# Mutating an antibody Fv against an Agromyces PAS domain-containing protein

The target was a PAS domain-containing protein from Agromyces.

Target sequence: MMRITDLEPFKNVPFYLWVKDATGTYLWGSERMDRFAGGSVQGRTDADFGPAAESPETAATLEANDRHVLDSGEPLYTHEQIEGAGDVSVCKWPGELDGEPVTFGISFAVPGD

Starting heavy chain (HC) and light chain (LC), each numbered sequentially: VH: EVKLLESGPGLVQPSQTLSLTCTVSGFSLTIFAVSWVRQPPGKGLEWIAAIRWNGDKEYNSALKSRLSINRDTSKSQVFLKMNSLQTEDTAIYFCTRSVRVGLLDYWGPGTMVTVSS VL: DIQMTQSPPSLSASLGDKVTITCQASQDIDQKVAWYQQKPGKAPRQLIRYASVAALGTPSRFSGSGSGRDFSFSISNVASEDIASYYCLQWYSGATFGAGTKLEIK

Modelled complex:
Amino acid sequence: MMRITDLEPFKNVPFYLWVKDATGTYLWGSERMDRFAGGSVQGRTDADFGPAAESPETAATLEANDRHVLDSGEPLYTHEQIEGAGDVSVCKWPGELDGEPVTFGISFAVPGD
Amino acid sequence: EVKLLESGPGLVQPSQTLSLTCTVSGFSLTIFAVSWVRQPPGKGLEWIAAIRWNGDKEYNSALKSRLSINRDTSKSQVFLKMNSLQTEDTAIYFCTRSVRVGLLDYWGPGTMVTVSS
Amino acid sequence: DIQMTQSPPSLSASLGDKVTITCQASQDIDQKVAWYQQKPGKAPRQLIRYASVAALGTPSRFSGSGSGRDFSFSISNVASEDIASYYCLQWYSGATFGAGTKLEIK
């Protein structure tokens, strides 16, 4: 069984890596995710930080993609429009963490920043 | 829209078995847990049982010997049974959606159960 | 089992006051505390999760803080609609409610 402490080796990867529970609440994020959020992402949702905090439509789209991954049980490769950040390439996939359903996510920044 | 609705007998006699049903909509029982919480009149909240997304069950240790929680995922229903009822089991019984068993985010309106002869 | 010692059991406040409610856990539970409001005759409503994170739709005058064993919940600028009972909940292992705090407006 994968536990949240199994993610420690990935804390400092040079990209955005995160885990959300079934409600869309962040359980863990890489250092780059935390920096983007202005602090730990744990316990927050997309509506609580970053460009999605100022755009309910953006937050709803991100949450709908997360729900689709959980409902389908399949990975999702897509682009998400993040206000202020532009078009972001995202991979999301379903899994379990500490015995509960989760979505994992990874993204690299759009080049040219 | 997430909804939970409790149904039950209202009045039961001591020593009998309580049977409650929680009917849910707007989420899948195969993804979210459901918990039962009770509240005796004029008193605080007490978590009593949960059934997880994978069907694993958790019980309040003080009540465990009298409790049974089950579900029917195809009907979106969760069932609670409590044996050997006593008057102190009189309470409003709520079902609630749980994340990670214990983090309770959506609640039903509750159903009153009175245990009296 | 994890116990949550909530205090005070009741509070009386004037409109516009700031009130603070505390919960102490019997062990370290990280930030795994939530706070609930229950108005008379209603189901509880989640206000705070993860000790300090507002749930959806929580008015900004409600706040929470703490980690480890000691947690606080505050209402700034108390209003008449805040008349309710307030409960902490640990969700680190199973679930345990505090005994509750009844808020009244004098």

All structures and binding outcomes here were predicted by computer, and none was measured.

## 1. HC Trp53Phe and LC Val53Leu

HC Trp53Phe in CDR-H2, with LC Val53Leu in CDR-L2, was predicted to weaken binding. In the parent sequence, the best design so far, HC Trp53 lay against target Glu96, Gly99, Glu100 and Pro101 and hydrogen-bonded to the Gly99 backbone, while LC Val53 touched target Gly43. The variant could not be placed reliably. Phenylalanine lacks the indole NH, so it may have forfeited that bond, although the larger leucine could also have contributed.

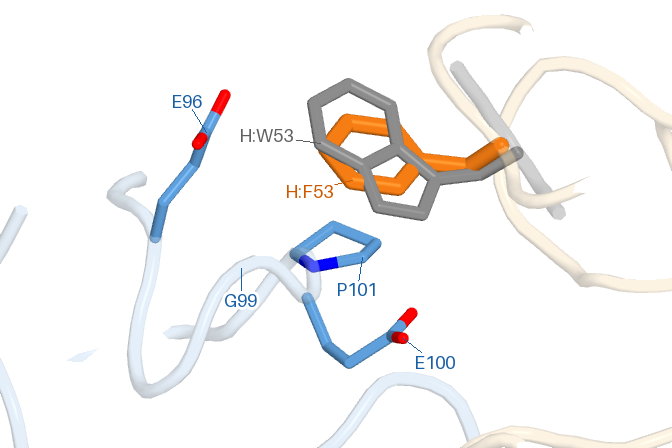
HC Trp53Phe is shown with the old side chain gray, the new one orange, and target Glu96, Gly99, Glu100 and Pro101 blue. Dashes in these pictures mark polar contacts in a single prediction; the text follows the consensus of the predictions, so the two can differ.

## 2. LC Tyr50Asn

Once the binder acquired LC Tyr50Asn in CDR-L2, the complex was computed to be far less stable. The tyrosine had rested on target Thr25, Gln42 and Gly43. No dependable binding geometry emerged with asparagine, which was probably too small to cover the same surface as the ring.

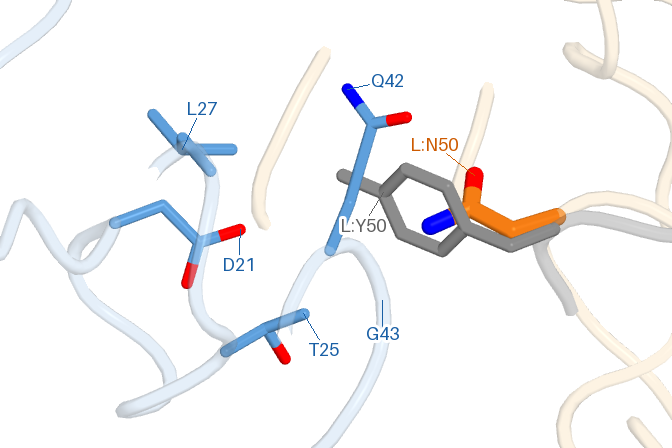
LC Tyr50Asn is overlaid on the parent's pose near target Thr25, Gln42 and Gly43.

## 3. LC Arg49Gln and Tyr50Gly

Given LC Arg49Gln and Tyr50Gly, the antibody was expected to bind much worse. LC Arg49, a framework residue bordering CDR-L2, had hydrogen-bonded to the backbone of target Gly43. The new contacts were uncertain. Losing the tyrosine ring may have been enough to explain the drop, so the cost of glutamine remained unknown.

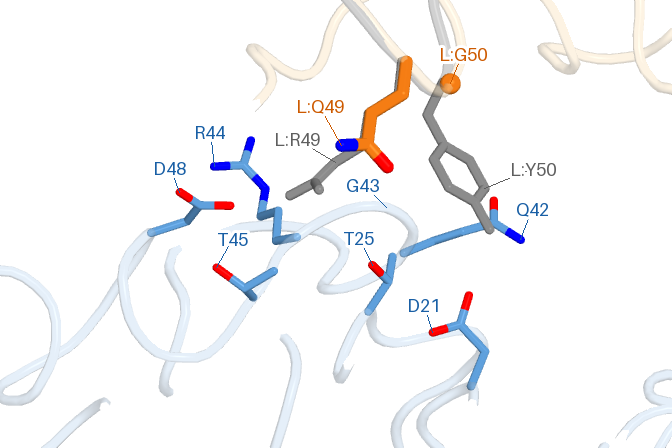
LC Arg49Gln and Tyr50Gly are overlaid on the parent's pose near target Thr25, Gln42 and Gly43.

## 4. HC Trp53Ser

HC Trp53Ser in CDR-H2 sharply weakened predicted binding and left the antibody's placement in doubt. Serine can donate a hydrogen bond, but it presumably could neither reach as far as the indole nor replace its broad face against target Glu96 and Gly99 to Pro101.

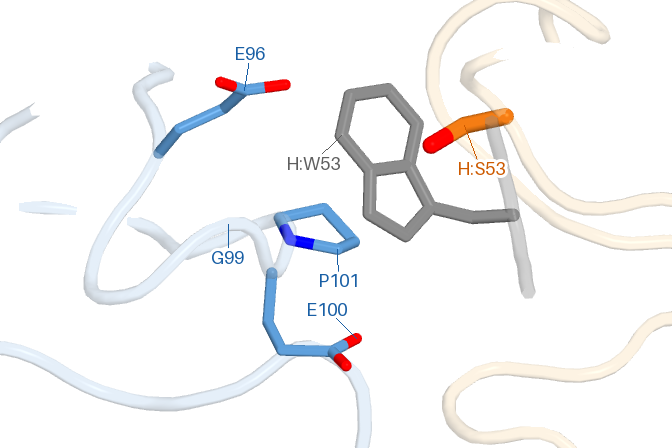
HC Trp53Ser appears with target Glu96, Gly99, Glu100 and Pro101.

## 5. HC Ile31Pro and Arg52Val

With HC Ile31Pro in CDR-H1 and Arg52Val in CDR-H2, the modelled complex was much less stable. The isoleucine had touched target Leu70, and the arginine had made a salt bridge to target Glu100 and a hydrogen bond to the Gly99 backbone. A valine side chain can do neither, and proline may have distorted its loop. No trustworthy structure was obtained, and the two effects could not be separated.

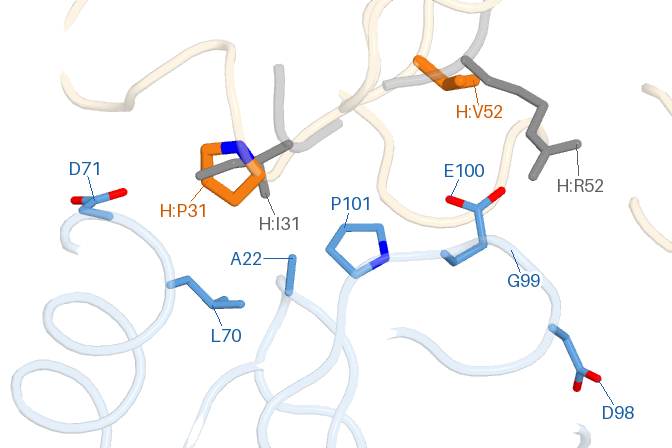
HC Ile31Pro and Arg52Val appear with target Leu70, Gly99 and Glu100.

## 6. HC Arg52Asn

Given HC Arg52Asn alone, the antibody was predicted to bind far worse. Its contacts could not be assigned with confidence, but asparagine is short and neutral. Polarity alone therefore seemed insufficient opposite target Gly99 and Glu100.

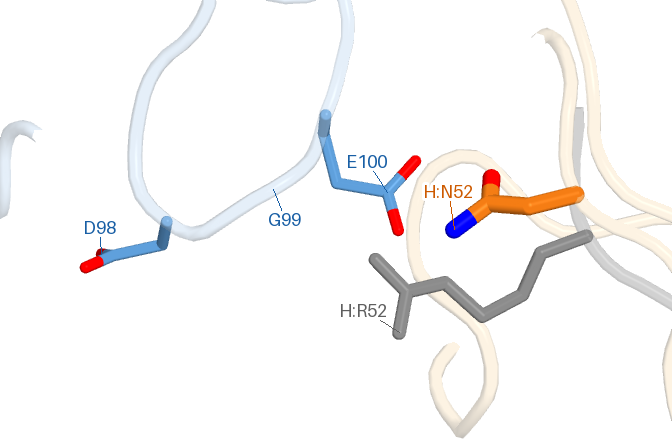
HC Arg52Asn is shown beside target Asp98, Gly99 and Glu100.

## 7. HC Phe32Leu and Arg100Gly

HC Phe32Leu in CDR-H1, with Arg100Gly in CDR-H3, strengthened predicted binding, and this variant became the parent sequence. Leucine kept the phenylalanine's contacts with target Ala22 and Thr23, whereas glycine only grazed target Glu100, against which the arginine had lain. HC Ile31 gained contact with target Ala22, but HC Arg52 lost its bond to target Gly99 and HC Val99 left target Thr23.

Leucine may have fitted the small Ala22 and Thr23 side chains more comfortably. However, the contacts did not clearly explain the gain, and neither mutation was tested alone.

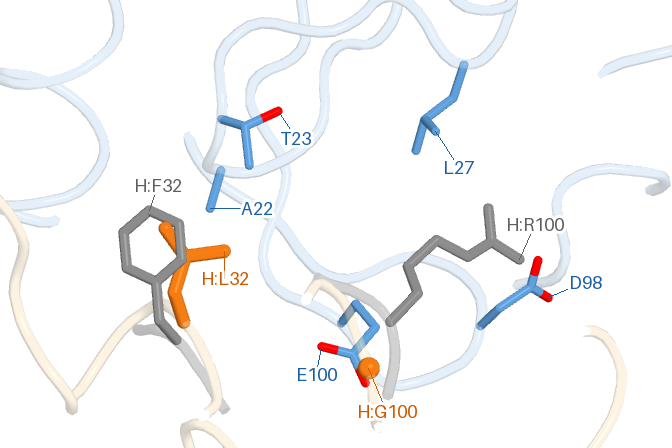
HC Phe32Leu and Arg100Gly appear with target Ala22, Thr23 and Glu100.

## 8. HC Val101Asn

When the binder acquired HC Val101Asn in CDR-H3, the complex was predicted to be less stable. Neither residue touched the target consistently, which suggested an indirect effect. The HC Gly100 backbone gained a hydrogen bond to target Glu100, but HC Val99 parted from target Asp21. The bonds from LC Gln31 to target Gln42 and from LC Arg49 to target Gly43 also disappeared.

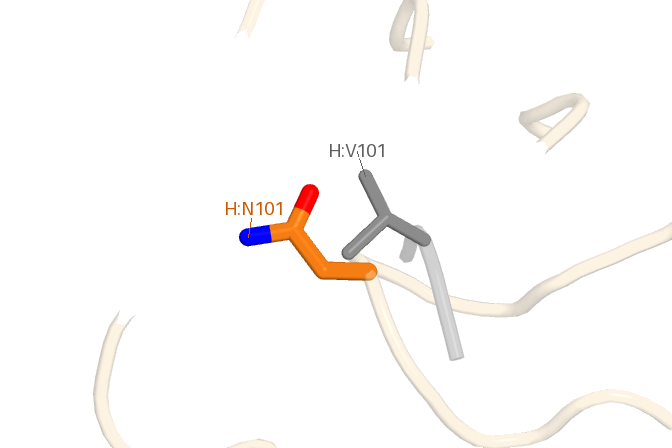
HC Val101Asn is shown with no target residue near enough to draw.

## 9. HC Trp53Ile

Given HC Trp53Ile, the antibody was expected to bind much more weakly. The parent's tryptophan still touched target Glu96, Glu100 and Pro101 and bonded to the Gly99 backbone, while the variant had no reliable placement. Together with the phenylalanine and serine results, this suggested a need for a flat ring bearing a hydrogen-bond donor, beyond simple hydrophobicity.

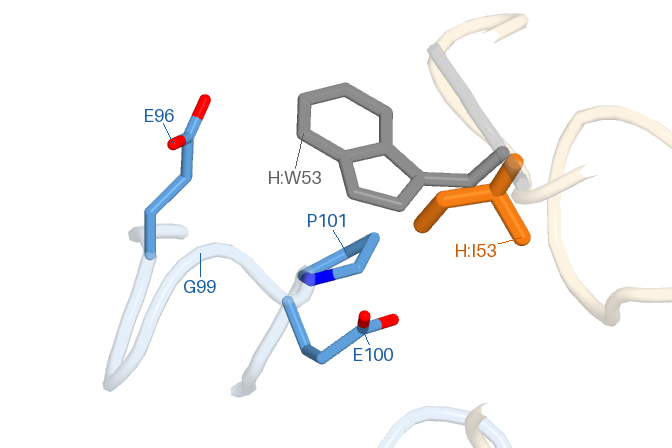
HC Trp53Ile is overlaid on the parent's pose near target Glu96, Gly99, Glu100 and Pro101.

## 10. HC Gly100Arg and LC Gln31Asn

HC Gly100Arg, a reversion in CDR-H3, and LC Gln31Asn in CDR-L1 together strengthened predicted binding, and both were carried forward. The arginine again lay against target Glu100, and asparagine kept the hydrogen bond to target Gln42. HC Arg52 regained its bond to target Gly99, although HC Ile31 lost touch with target Leu70.

The restored positive charge plausibly suited the acidic surface, and the shorter amide may have given up less flexibility to make its bond. Either could have driven the gain.

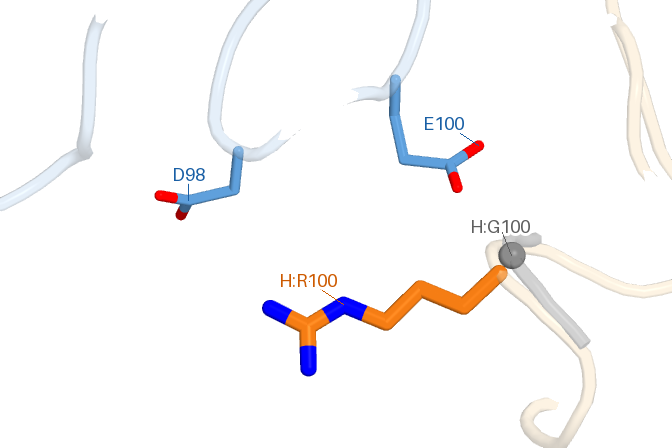
HC Gly100Arg is shown beside target Asp98 and Glu100.

## 11. LC Val53Gln

With LC Val53Gln in CDR-L2, the computed complex was far less stable. Valine had sat against target Gly43, and the variant's geometry was uncertain. Because glycine offers only backbone, a compact nonpolar neighbour probably fitted there better than a long polar one.

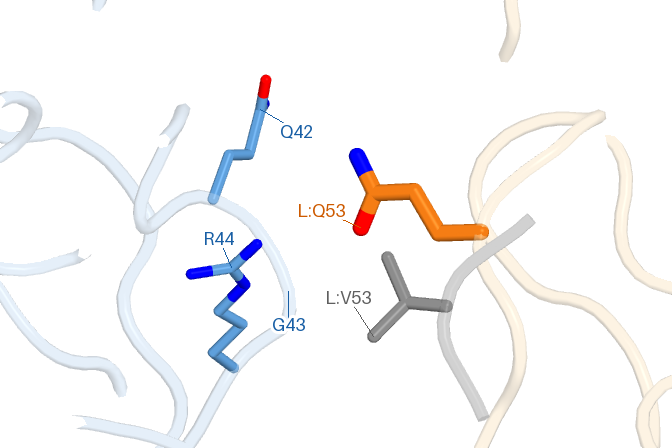
LC Val53Gln appears with target Gln42, Gly43 and Arg44.

## 12. HC Ile31Leu

Given HC Ile31Leu in CDR-H1, the antibody was predicted to bind better, and the mutation joined the parent sequence. Isoleucine had been touching target Ala22, whereas leucine reached target Leu70 and Pro101. The two residues are isomers, so shape was the likely cause. Moving the branch one carbon farther from the backbone apparently let the side chain span two nonpolar partners.

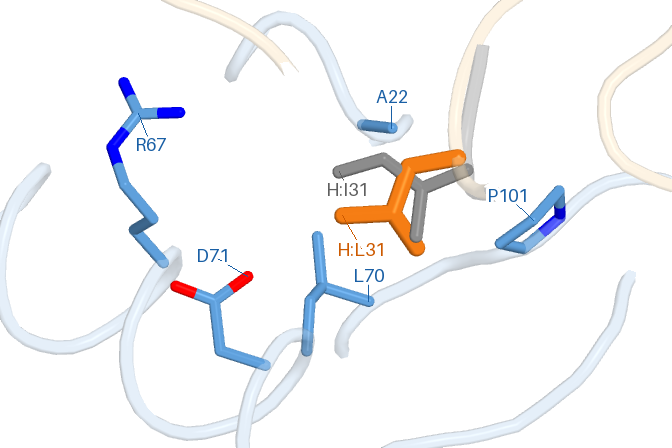
HC Ile31Leu is shown among target Ala22, Leu70 and Pro101.

## 13. LC Arg49Tyr and Leu56Arg

The framework mutation LC Arg49Tyr, with Leu56Arg in CDR-L2, greatly weakened predicted binding. Tyrosine lost the backbone bond to target Gly43 and only brushed that residue and Thr25. The new LC Arg56 hydrogen-bonded to target Thr45, where leucine had merely skimmed target Asp48.

Elsewhere, HC Val99 met target Asp21, HC Arg100 bonded to the target Asp98 backbone, and LC Val53 reached target Gln42. However, LC Asn31 lost its bond to Gln42, and LC Tyr50 came away from Gln42 and Gly43. The loosened grip on this target loop seemed to outweigh the new contacts.

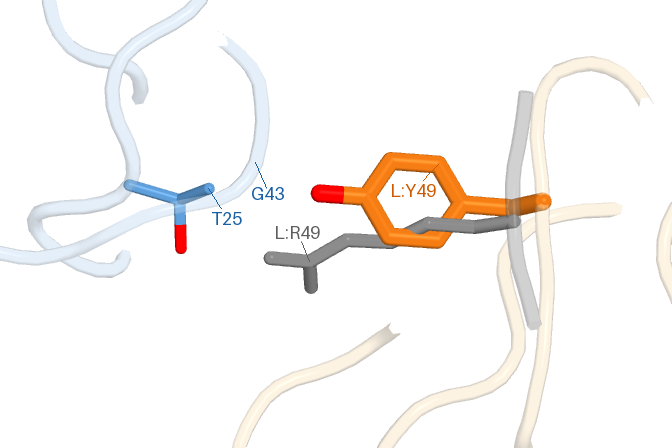
LC Arg49Tyr appears near target Thr25 and Gly43, with the parent overlaid on the variant's pose.

## 14. HC Arg52Lys and LC Arg49Gly

Once the binder acquired HC Arg52Lys and LC Arg49Gly, the complex was expected to be much less stable. Lysine kept the charge but scarcely reached target Glu100, losing both the salt bridge and the Gly99 bond. Glycine made no lasting contact in place of the bond to target Gly43. Arginine's reach and forked guanidinium group may have mattered at either site or both.

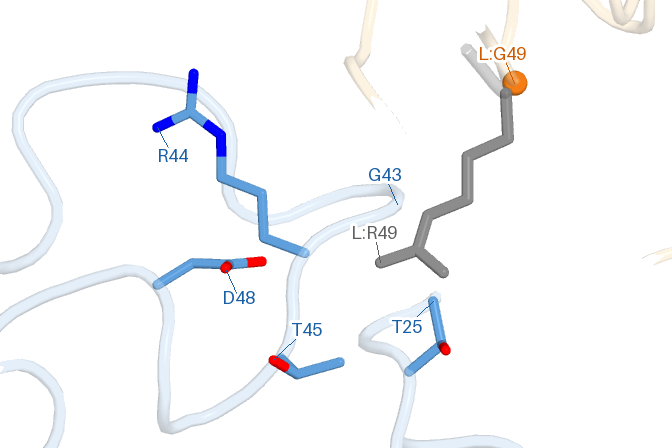
LC Arg49Gly is shown near target Thr25, Gly43 and Asp48.

## 15. HC Leu31Phe and Leu32Gln

Given HC Leu31Phe and Leu32Gln, the antibody was predicted to bind far worse. HC Leu31 had contacted target Leu70 and Pro101, and HC Leu32 had covered target Ala22 and Thr23. The variant found no convincing arrangement. Phenylalanine may have crowded its site, or glutamine may have buried an amide without a partner.

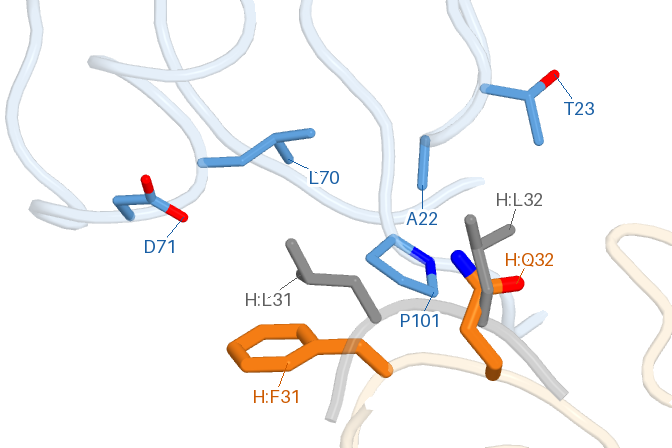
HC Leu31Phe and Leu32Gln appear with target Ala22, Thr23, Leu70 and Pro101.

## 16. HC Val101Asn

HC Val101Asn in CDR-H3, now made in the updated parent sequence, left predicted binding about the same and was not kept. Again, neither side chain made steady contact with the target. The contrast with variant 8 suggested that the cost of this mutation depended on the rest of the binder, perhaps on whether the adjacent HC position 100 held glycine or arginine.

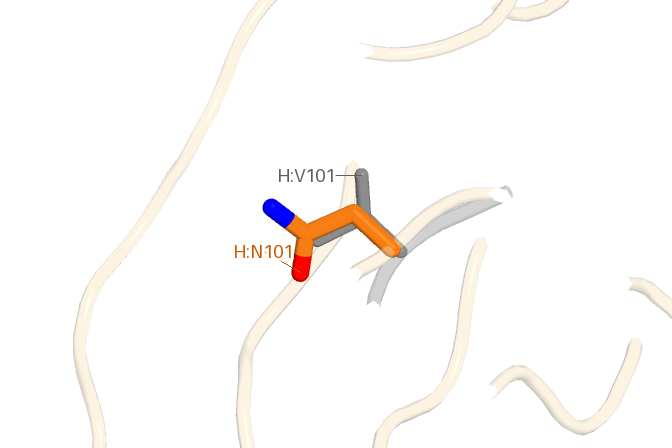
HC Val101Asn appears with no target residue close enough to include.

## 17. HC Leu31Ala and Leu32Tyr

With HC Leu31Ala and Leu32Tyr, the modelled complex was far less stable, and its geometry was unreliable. Alanine was probably too short to span target Leu70 and Pro101, while tyrosine may have been too bulky beside target Ala22 and Thr23. Their separate contributions were unknown.

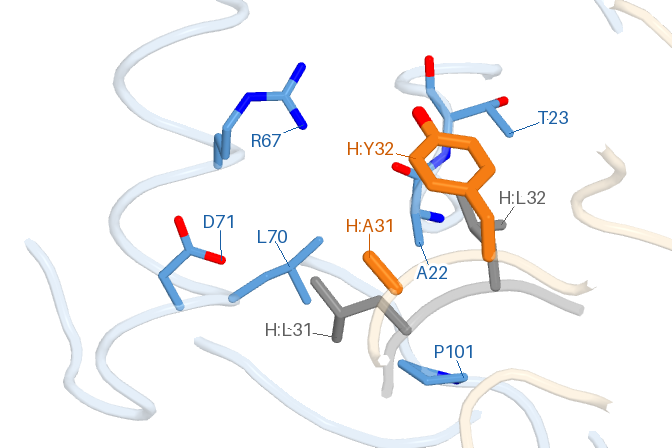
HC Leu31Ala and Leu32Tyr are overlaid on the parent's pose near target Ala22, Thr23, Leu70 and Pro101.

## The final design

Variant 12 was the best overall, with a confidently modelled interface and far stronger predicted binding than the start. It carried HC Ile31Leu, HC Phe32Leu and LC Gln31Asn, with HC Arg100 restored.

Final sequence: VH: EVKLLESGPGLVQPSQTLSLTCTVSGFSLTLLAVSWVRQPPGKGLEWIAAIRWNGDKEYNSALKSRLSINRDTSKSQVFLKMNSLQTEDTAIYFCTRSVRVGLLDYWGPGTMVTVSS VL: DIQMTQSPPSLSASLGDKVTITCQASQDIDNKVAWYQQKPGKAPRQLIRYASVAALGTPSRFSGSGSGRDFSFSISNVASEDIASYYCLQWYSGATFGAGTKLEIK

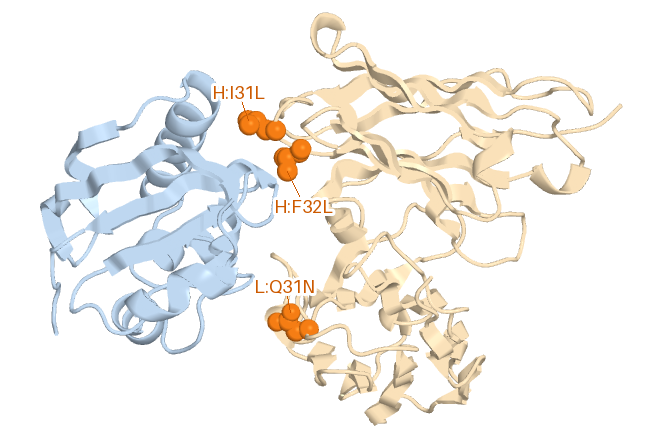
The final complex shows the target in pale blue, the binder in pale orange, and side chains that differ from the start as orange spheres.

## What this target wants from a binder

Along the acidic target stretch from Glu96 to Pro101, the predictions favored tryptophan at HC 53 for broad packing and arginine at HC 52 for a salt bridge to Glu100. Both hydrogen-bonded to the Gly99 backbone. HC Arg100 added contact there but appeared less essential.

In CDR-H1 they favored medium-sized aliphatic side chains, with HC Leu31 against target Leu70 and Pro101 and HC Leu32 against target Ala22 and Thr23. Around target Gln42 and Gly43, they favored hydrogen bonds from LC Asn31 and Arg49, an aromatic ring at LC 50 and a compact valine at LC 53.

The predictions argued against replacing HC Trp53, HC Arg52 or LC Tyr50, and against a long polar residue at LC 53. Replacing LC Arg49 or the two CDR-H1 leucines also looked unfavorable, though that evidence came only from paired mutations.